An asparagine in a short loop between helices is the most distinctive residue of this site on the target, an HTH cro/C1-type domain-containing protein. The binder, an antibody Fv, closes around it with both chains. All structures here are modelled, and every effect on binding is predicted from those models rather than measured.

Target sequence: MKSAEAAKEASRVLGSQAELARRLNVAAPTVNQWCSGERTVPAKRALQIEALTNGAVNRADLCPSFPWNQIDSNPTHALSAA

Starting design: VH: QVQLQESGPGLVKPSETLSLTCTVSGFSLTNYFIHWVRQAPGKGLEWLGVIFVAGFTSYNTPFTSRLTISVDTSKNQFSLKLSSVTAADTAVYYCARNHTRTDSHWGQGTLVTVSS VL: EIVLTQSPDFQSVTPKEKVTITCRASQSVGNALHWYQQKPDQSPKLLIKHASELESGIPSRFSGSGSGTDFTLTINSLEAEDAATYYCQQILYIPLTFGQGTKLEIK

In silico complex, binder last:
């Protein structure tokens, strides 16, 4: 699943792009740009979105460029560096 | 085998802080959310909050000022602290592993009574 | 917040009869709904996951149906051991929410 498609799915699960933005406390244009592919989803936001959707939208789909396999043994440290 | 086990003091005085632990085994903490749920005697189930490893937490609105959920990955332990308790906080407290795309596993629960 | 409303709150039933319990969501949850059985002094036990998937080890007399906003738990031939309180739970997004419960008793 492309990152933009994962962001659209998260928006659908939560009800709208505006609702996703509200839940994350980010500007609505930021979510719109994630959904259009104009802006990449940061790794920290990918985790927050996965948690908000109770795992329905996976962090690796949202932010595929992040080395999620490497952080499974030390997730707190790796996310601080991102 | 997935196991979750709550533990706590059983009795807490009004206005004090309720502290519970949930010890887990049989799964990797990095891939799962741990939820806390409580049930007052004779009442329904009430979701309190969730923690994801890396420190992400979210709390049910009535509890945002009083509830703290944390994790110690070195001990495979999750903790719940609820401050300023009253008799309304008397309940069986559960920790549960829950995820939209997988099954749900619950601990046995621990009763906490708030009484003088 | 997604509100789940179960019906009925209480039902006294005769063994071997069919029992139907409903759960209505205030907005669509797709199939992201679980059913639990809870007996006194026990933790909730998962019966049905994702609206209609029978959990391993659960008797086939239990079934679930529905999607979106209207869901049904069915016990096709009630057994005495099925006397319990039943809850639906939405798992679509946090905060997770539960129905108020349906208590079944044997006549």
């Amino acid at each position: 699943m492309k990152s933009a498609e994962a962001a659209k799915e998260a928006s659908r699960v939560l009800g709208s792009q505006a609702e996703l933005a509200r839940r994350l406390n980010v500007a609505a244009p930021t979510v719109n740009q994630w959904c259009s592919g104009e802006r990449t989803v940061p790794a920290k936001r990918a985790l927050q979105i996965e948690a908000l959707t109770n795992g329905a939208v996976n962090r690796a789909d949202l932010c595929p460029s992040f080395p999620w396999n490497q952080i499974d043994s030390n997730p707190t440290h790796a996310l601080s560096a991102a | 085998q997935v196991q979750l086990q709550e533990s706590g003091p059983g009795l807490v005085k009004p206005s004090e802080t309720l502290s519970l632990t949930c010890t887990v085994s049989g799964f990797s903490l990095t891939n799962y959310f741990i939820h806390w749920v409580r049930q007052a005697p004779g009442k329904g189930l009430e979701w309190l909050g969730v923690i994801f490893v890396a420190g992400f937490t979210s709390y049910n609105t009535p509890f945002t000022s009083r509830l703290t959920i944390s994790v110690d990955t070195s001990k495979n332990q999750f903790s719940l602290k609820l401050s300023s308790v009253t008799a309304a906080d008397t309940a069986v407290y559960y920790c549960a592993r829950n995820h939209t795309r997988t099954d749900s596993h619950w601990g046995q629960g621990t009763l906490v009574t708030v009484s003088s | 917040e997604i509100v789940l409303t179960q019906s009925p709150d209480f039902q006294s039933v005769t063994p071997k009869e069919k029992v139907t319990i409903t759960c209505r969501a205030s907005q669509s949850v797709g199939n992201a709904l679980h059913w639990y059985q809870q007996k006194p002094d026990q933790s909730p036990k998962l019966l049905i996951k994702h609206a209609s998937e029978l959990e391993s080890g659960i008797p086939s007399r239990f079934s679930g149906s529905g999607s979106g906003t209207d869901f049904t738990l069915t016990i096709n031939s009630l057994e005495a051991e099925d006397a319990a309180t039943y809850y639906c739970q939405q798992i679509l997004y946090i905060p997770l929410t539960f129905g108020q419960g349906t208590k079944l008793e044997i006549k």

Numbering is sequential along each chain, with no antibody scheme. Binder residues are marked heavy or light, and all others belong to the target. The asparagine, Asn54, starts out hydrogen-bonded to heavy His35, heavy Asn98, heavy Thr100 and the backbone of light Ile91.

Trial 1 combines heavy His99Ser, light Gly30Arg and light Tyr93Arg. The histidine rests on Gly55, the tyrosine covers Val13 and Leu14, and light Gly30 has no regular partner. The result is a large predicted loss, with no reliable placement of the binder. Losing ring packing may be responsible, but the three replacements cannot be separated here.

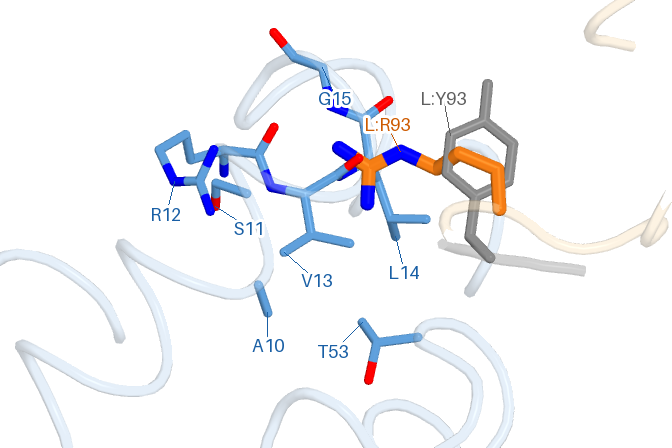
Light Tyr93Arg is overlaid on the earlier pose near Val13 and Leu14, with the old side chain gray, the new one orange and target residues blue. Here and below, any dashes link polar atoms that lie close in one sampled model; the text goes by what most predictions agree on, which may be fewer bonds.

Trial 2 makes heavy Phe52Asp, light Leu92Thr and light Ile94Tyr. The phenylalanine lies against Leu47 and Arg59 and the leucine against Val13, while the isoleucine touches Leu52 and hydrogen-bonds through its backbone to Arg23 and Leu52. The variant is predicted to bind far worse, and its position is uncertain. All three sites trade hydrocarbon for something more polar, which probably weakens packing.

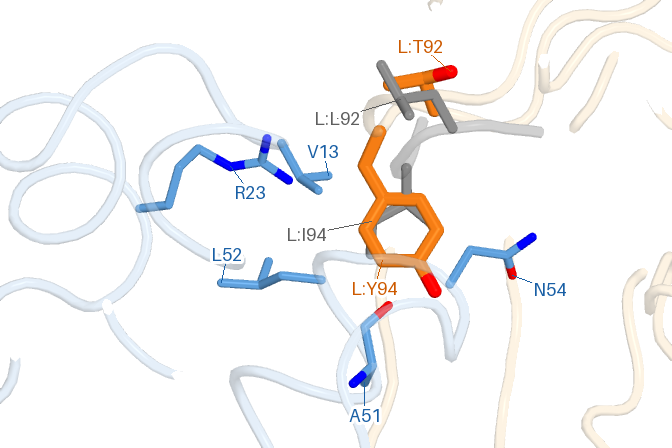
Light Ile94Tyr and light Leu92Thr are overlaid on the earlier pose beside Val13, Arg23 and Leu52.

In trial 3, heavy Phe33Tyr adds a hydroxyl to a ring seated on Glu50, Ala51, Asn54 and Gly55, and light Leu96Val shortens a side chain touching Asn54. The pair is computed to be strongly unfavorable. No dependable pose emerges, though the space around Asn54 may be sensitive to small changes in shape.

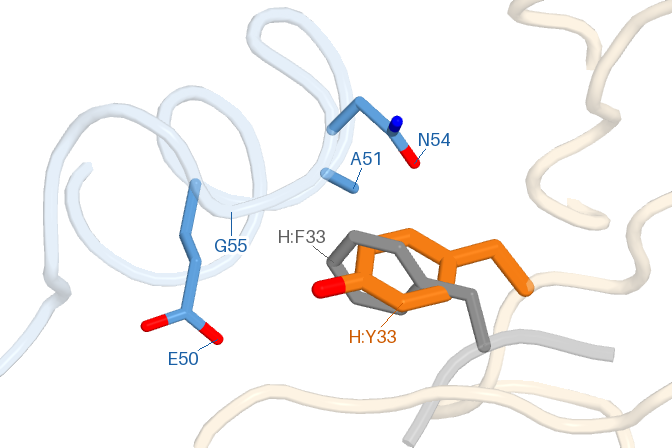
Heavy Phe33Tyr is shown with Glu50, Ala51, Asn54 and Gly55.

Trial 4 pairs heavy Thr30Ser, at a contact with Pro75, with light Ile94Arg, at the residue holding Arg23 and Leu52. This is expected to be a much weaker binder. Its contacts are unresolved, but a positive charge so near Arg23 is a plausible cost.

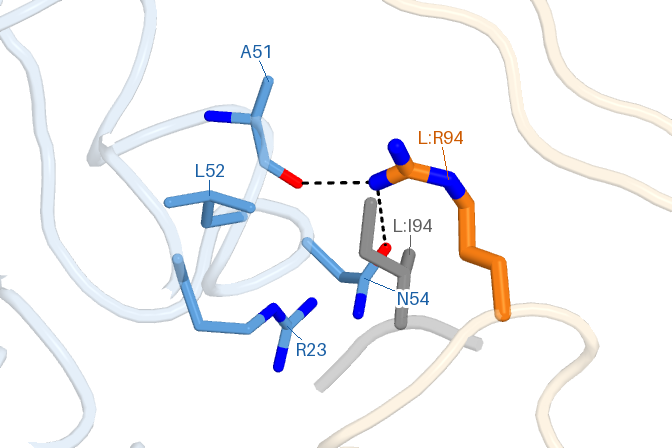
Light Ile94Arg appears beside Arg23 and Leu52.

Trial 5 tests heavy Phe33Glu alone, replacing the ring that spans Glu50, Ala51, Asn54 and Gly55. The predicted effect is strongly negative, and the binder has no settled position. A carboxylate likely supplies too little flat, nonpolar surface and may also repel Glu50.

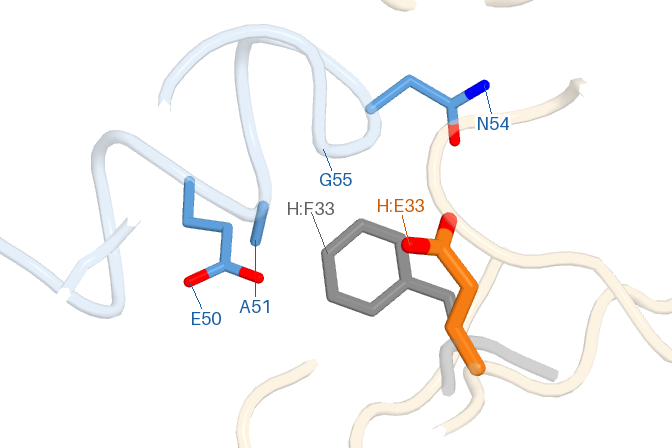
Heavy Phe33Glu is superposed on the earlier pose near Glu50, Ala51 and Asn54.

Trial 6 brings together heavy Val53Trp, where the valine has no consistent contact, and heavy Arg101Gln, where the arginine leans on Ala56. A large predicted loss follows. Without a trustworthy pose, crowding by the indole and loss of the arginine's reach are both possible causes.

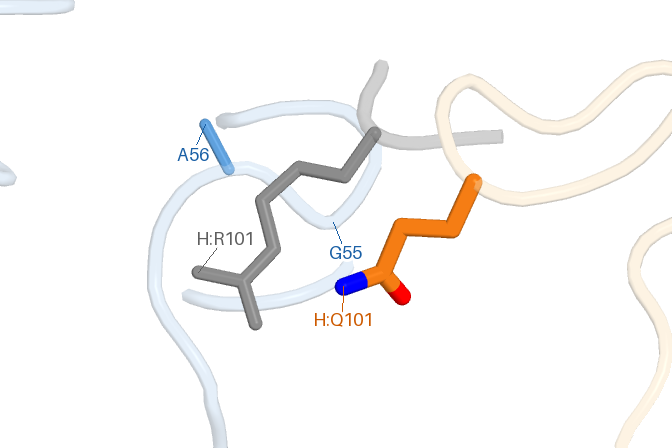
Heavy Arg101Gln is placed on the earlier pose next to Gly55 and Ala56.

Trial 7 makes heavy Phe33Gln, heavy Phe56Leu and heavy Arg101Asn. These alter, respectively, the ring beside Asn54, a ring against Gln48 and Ala51, and the contact with Ala56. The combination is predicted to bind much worse and cannot be placed with confidence. Glutamine is neutral, so if heavy position 33 is responsible, charge is not the whole problem there.

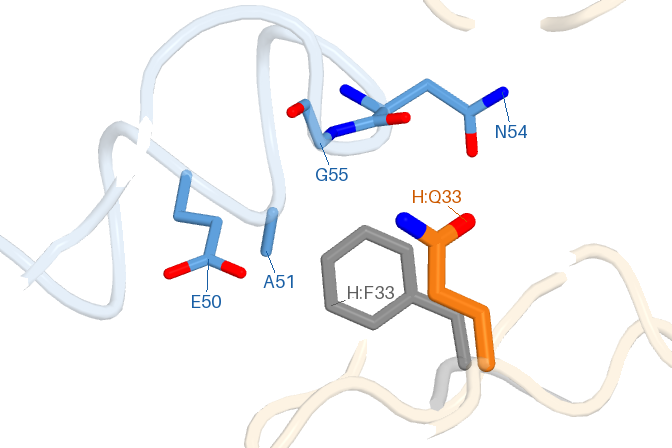
Heavy Phe33Gln is overlaid on the earlier pose among Glu50, Ala51, Asn54 and Gly55.

Trial 8 is the single replacement light Pro95Glu, at a proline that only grazes Arg23. It is computed to be highly unfavorable, leaving no well-defined complex. So slight a contact does not explain this. The proline may instead shape the loop that presents the backbone of light Ile94 to the target.

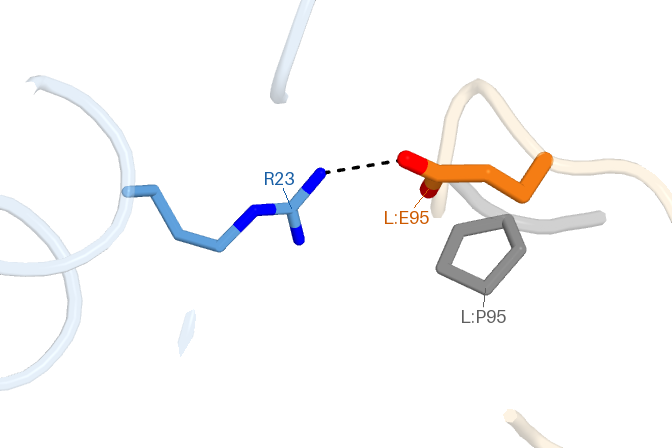
Light Pro95Glu is shown with Arg23.

Trial 9 combines heavy Thr30Ile, heavy Phe56Val and light Tyr93Trp. The threonine touches Pro75, the phenylalanine Gln48 and Ala51, and the tyrosine Val13 and Leu14. The predicted effect is negative, so the start remains the best design so far. Heavy Ile30 adds Ile71, Asp72 and a backbone hydrogen bond to Arg59, heavy Val56 meets Leu47 and Gln48, and light Trp93 keeps the tyrosine's partners. Nothing in these contacts accounts for the loss.

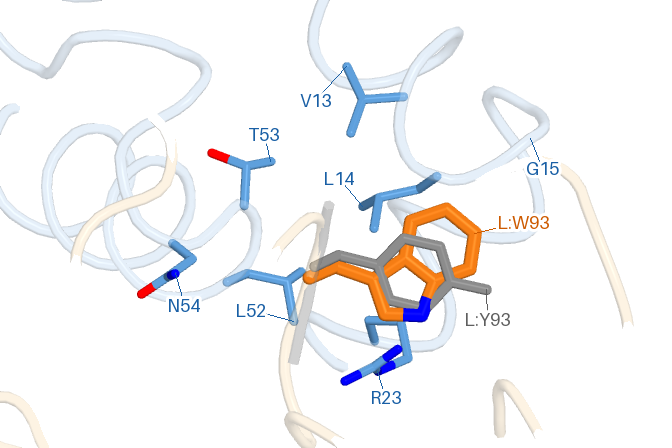
Light Tyr93Trp is drawn with Val13, Leu14 and Arg23.

Trial 10 takes light Gly30Arg by itself, at a glycine with no lasting contact. This gives a predicted gain and becomes the best design so far. The arginine forms a salt bridge with Glu9, probably the main benefit, while heavy Ala54 picks up Pro75 and heavy Phe56 picks up Leu47. The loss in trial 1 therefore likely involves its other replacements.

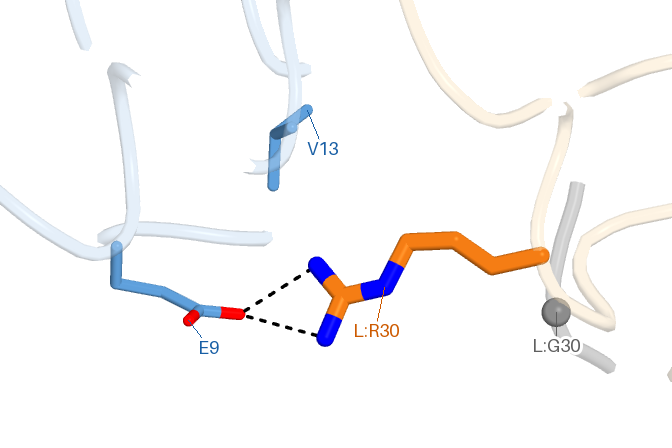
Light Gly30Arg is shown with Glu9 and Val13.

Trial 11 adds heavy Phe52Ala and heavy Asn98Asp to that design, in which the ring lies on Leu47 and Ala51 and the amide hydrogen-bonds to Asn54. The variant is expected to be a far weaker binder, and its pose is unreliable. Aspartate cannot donate a side-chain hydrogen bond and brings charge into the central polar network, a plausible cause that this pair does not isolate.

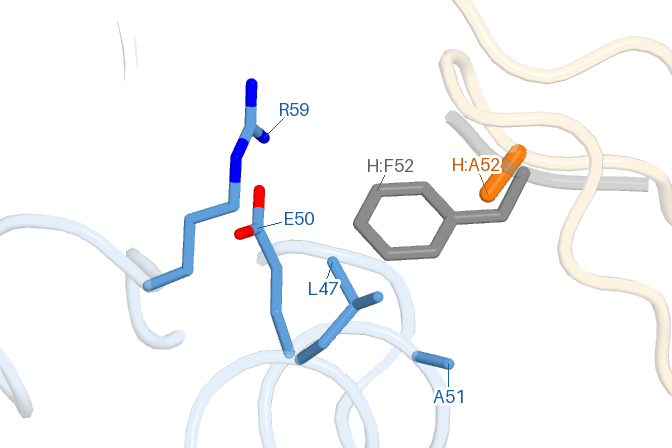
Heavy Phe52Ala is superposed on the earlier pose near Leu47, Ala51 and Arg59.

Trial 12 makes heavy Val53Pro, where the valine now touches Leu47 and Arg59. The predicted loss is large, with no convincing arrangement of the complex. Proline restricts the backbone, perhaps in a way this loop cannot accommodate with its present side chains.

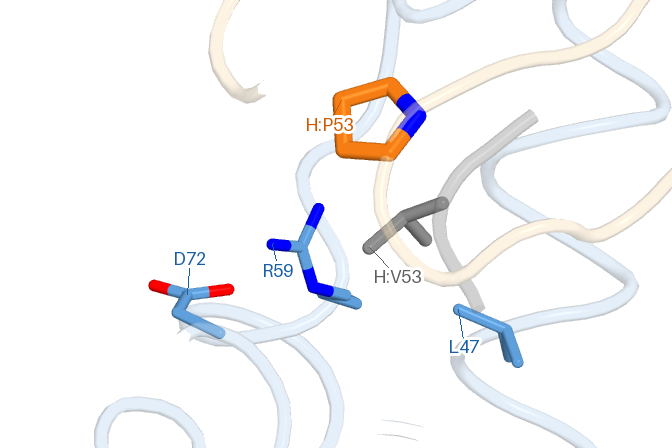
Heavy Val53Pro is overlaid on the earlier pose with Leu47, Arg59 and Asp72.

Trial 13 pairs heavy Ser58Phe with heavy Thr100Gln. The serine has no stable partner, whereas the threonine hydrogen-bonds to Thr53 and Asn54 and touches Ala56. The design is predicted to bind better, and both replacements carry forward. Heavy Phe58 covers Gln48, Ala51 and Leu52. Heavy Gln100 keeps bonds to the backbones of Thr53 and Asn54, though not to the Asn54 side chain. Newly buried helix surface is a likely benefit, but either replacement could contribute.

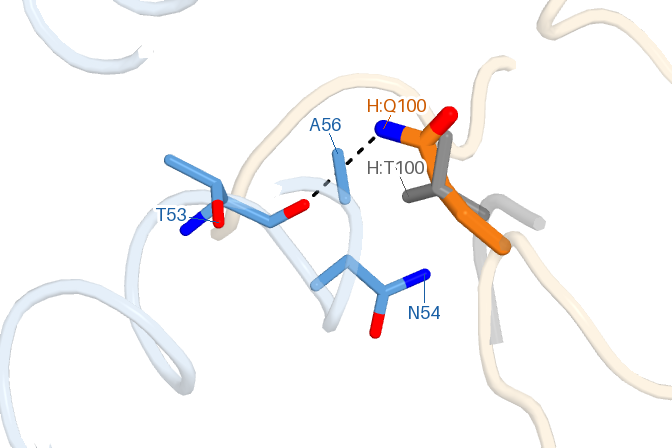
Heavy Thr100Gln appears with Thr53, Asn54 and Ala56.

Trial 14 makes heavy Ala54Leu and heavy Phe56Val. At this stage the alanine touches Ile71 and Pro75, and the phenylalanine Lys44, Leu47 and Leu79. The pair is computed to be favorable and is kept. Heavy Leu54 extends to Leu47 and Leu79, and heavy Val56 sits on Leu47 and Gln48. Heavy Thr30 gains a backbone hydrogen bond to Arg59, while heavy Phe52 leaves Ala51 and heavy Val53 leaves Arg59. Redistributing bulk may improve the fit around Leu47.

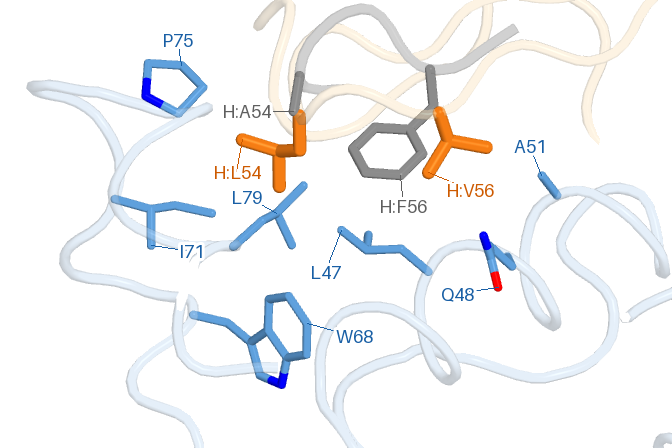
Heavy Ala54Leu and heavy Phe56Val are shown with Leu47, Gln48, Ile71, Pro75 and Leu79.

In trial 15, light Tyr93Arg replaces the ring on Val13 and Leu14, and light Leu96Phe enlarges a side chain against Asn54. The predicted effect is sharply negative. Light Arg93 touches Leu14 and bonds to the Val13 backbone, but lies close to the similarly charged Arg23. Light Phe96 still meets Asn54, yet heavy Gln100 loses its bonds to Thr53 and Asn54, and heavy His99 leaves Gly55. Both repulsion and crowding of the central loop could be at work.

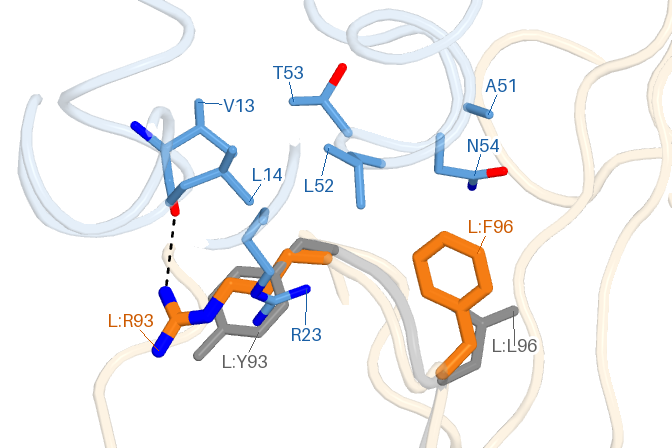
Light Tyr93Arg and light Leu96Phe are drawn with Val13, Leu14, Arg23 and Asn54.

Trial 16 combines heavy Phe58Leu, at the contact with Gln48, Ala51 and Leu52, and light Tyr93Asp, at the contact with Val13 and Leu14. This is expected to be a much weaker binder, and no pose is secure. Two aromatic surfaces go at once, and a short, charged aspartate seems poorly suited to a hydrophobic patch.

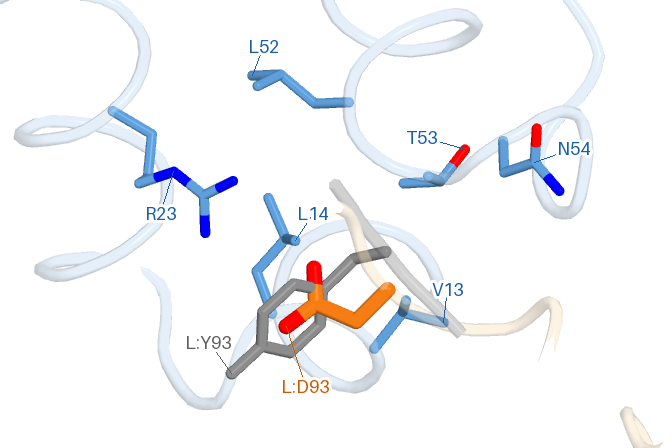
Light Tyr93Asp is placed on the earlier pose near Val13, Leu14 and Arg23.

Trial 17 makes heavy Phe52Ala, heavy Val53Pro and heavy Leu54Ala. The phenylalanine rests on Leu47 and Arg59, the valine just brushes Pro75, and the leucine reaches Leu47, Ile71, Pro75 and Leu79. Together they give a predicted gain and are retained. Heavy Ala52 scarcely reaches Ala51, heavy Pro53 lies against Arg59, and heavy Ala54 keeps Leu47. Heavy Asn31 regains a hydrogen bond to Arg59 and heavy Phe33 regains Gly55, although light Leu96 leaves Asn54. Since the same proline is computed to be unfavorable in trial 12, its effect appears to depend on context. Smaller side chains nearby may let the loop settle differently.

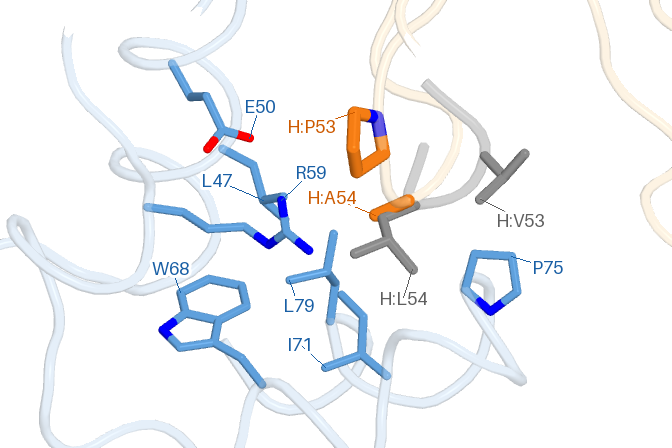
Heavy Leu54Ala and heavy Val53Pro are shown with Leu47, Arg59, Ile71 and Pro75.

The design from trial 17 is the best overall, with a confidently modelled interface, and is predicted to bind far better than the start. It carries light Gly30Arg and the heavy replacements Phe52Ala, Val53Pro, Phe56Val, Ser58Phe and Thr100Gln.

Final design: VH: QVQLQESGPGLVKPSETLSLTCTVSGFSLTNYFIHWVRQAPGKGLEWLGVIAPAGVTFYNTPFTSRLTISVDTSKNQFSLKLSSVTAADTAVYYCARNHQRTDSHWGQGTLVTVSS VL: EIVLTQSPDFQSVTPKEKVTITCRASQSVRNALHWYQQKPDQSPKLLIKHASELESGIPSRFSGSGSGTDFTLTINSLEAEDAATYYCQQILYIPLTFGQGTKLEIK

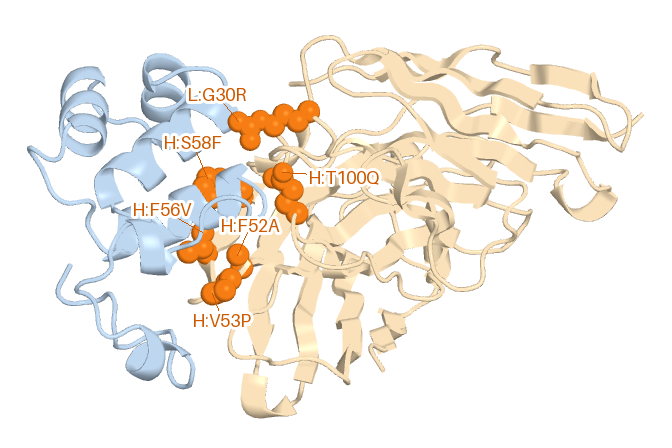
The whole final complex shows the target in pale blue and the binder in pale orange, with side chains that differ from the start as orange spheres.

The predictions favor a binder that surrounds Asn54 with hydrogen bonds from heavy His35, heavy Asn98 and the backbones of heavy Gln100 and light Ile91, with phenylalanine alongside at heavy 33. On the light chain they favor a tyrosine at light 93 over Val13 and Leu14, light Ile94 and light Pro95 by Leu52 and Arg23, and an arginine at light 30 that reaches Glu9, despite Arg12 nearby. Along the helix from Leu47 to Leu52, they favor an aromatic ring at heavy 58 with compact nonpolar residues at heavy 52, 53, 54 and 56, best treated as a set. They argue against polar replacements at heavy 33 and glutamate at light 95. Less certainly, because these changes come only in combinations, they also disfavor charge at light 93, light 94 or heavy 98, and resizing light Leu96.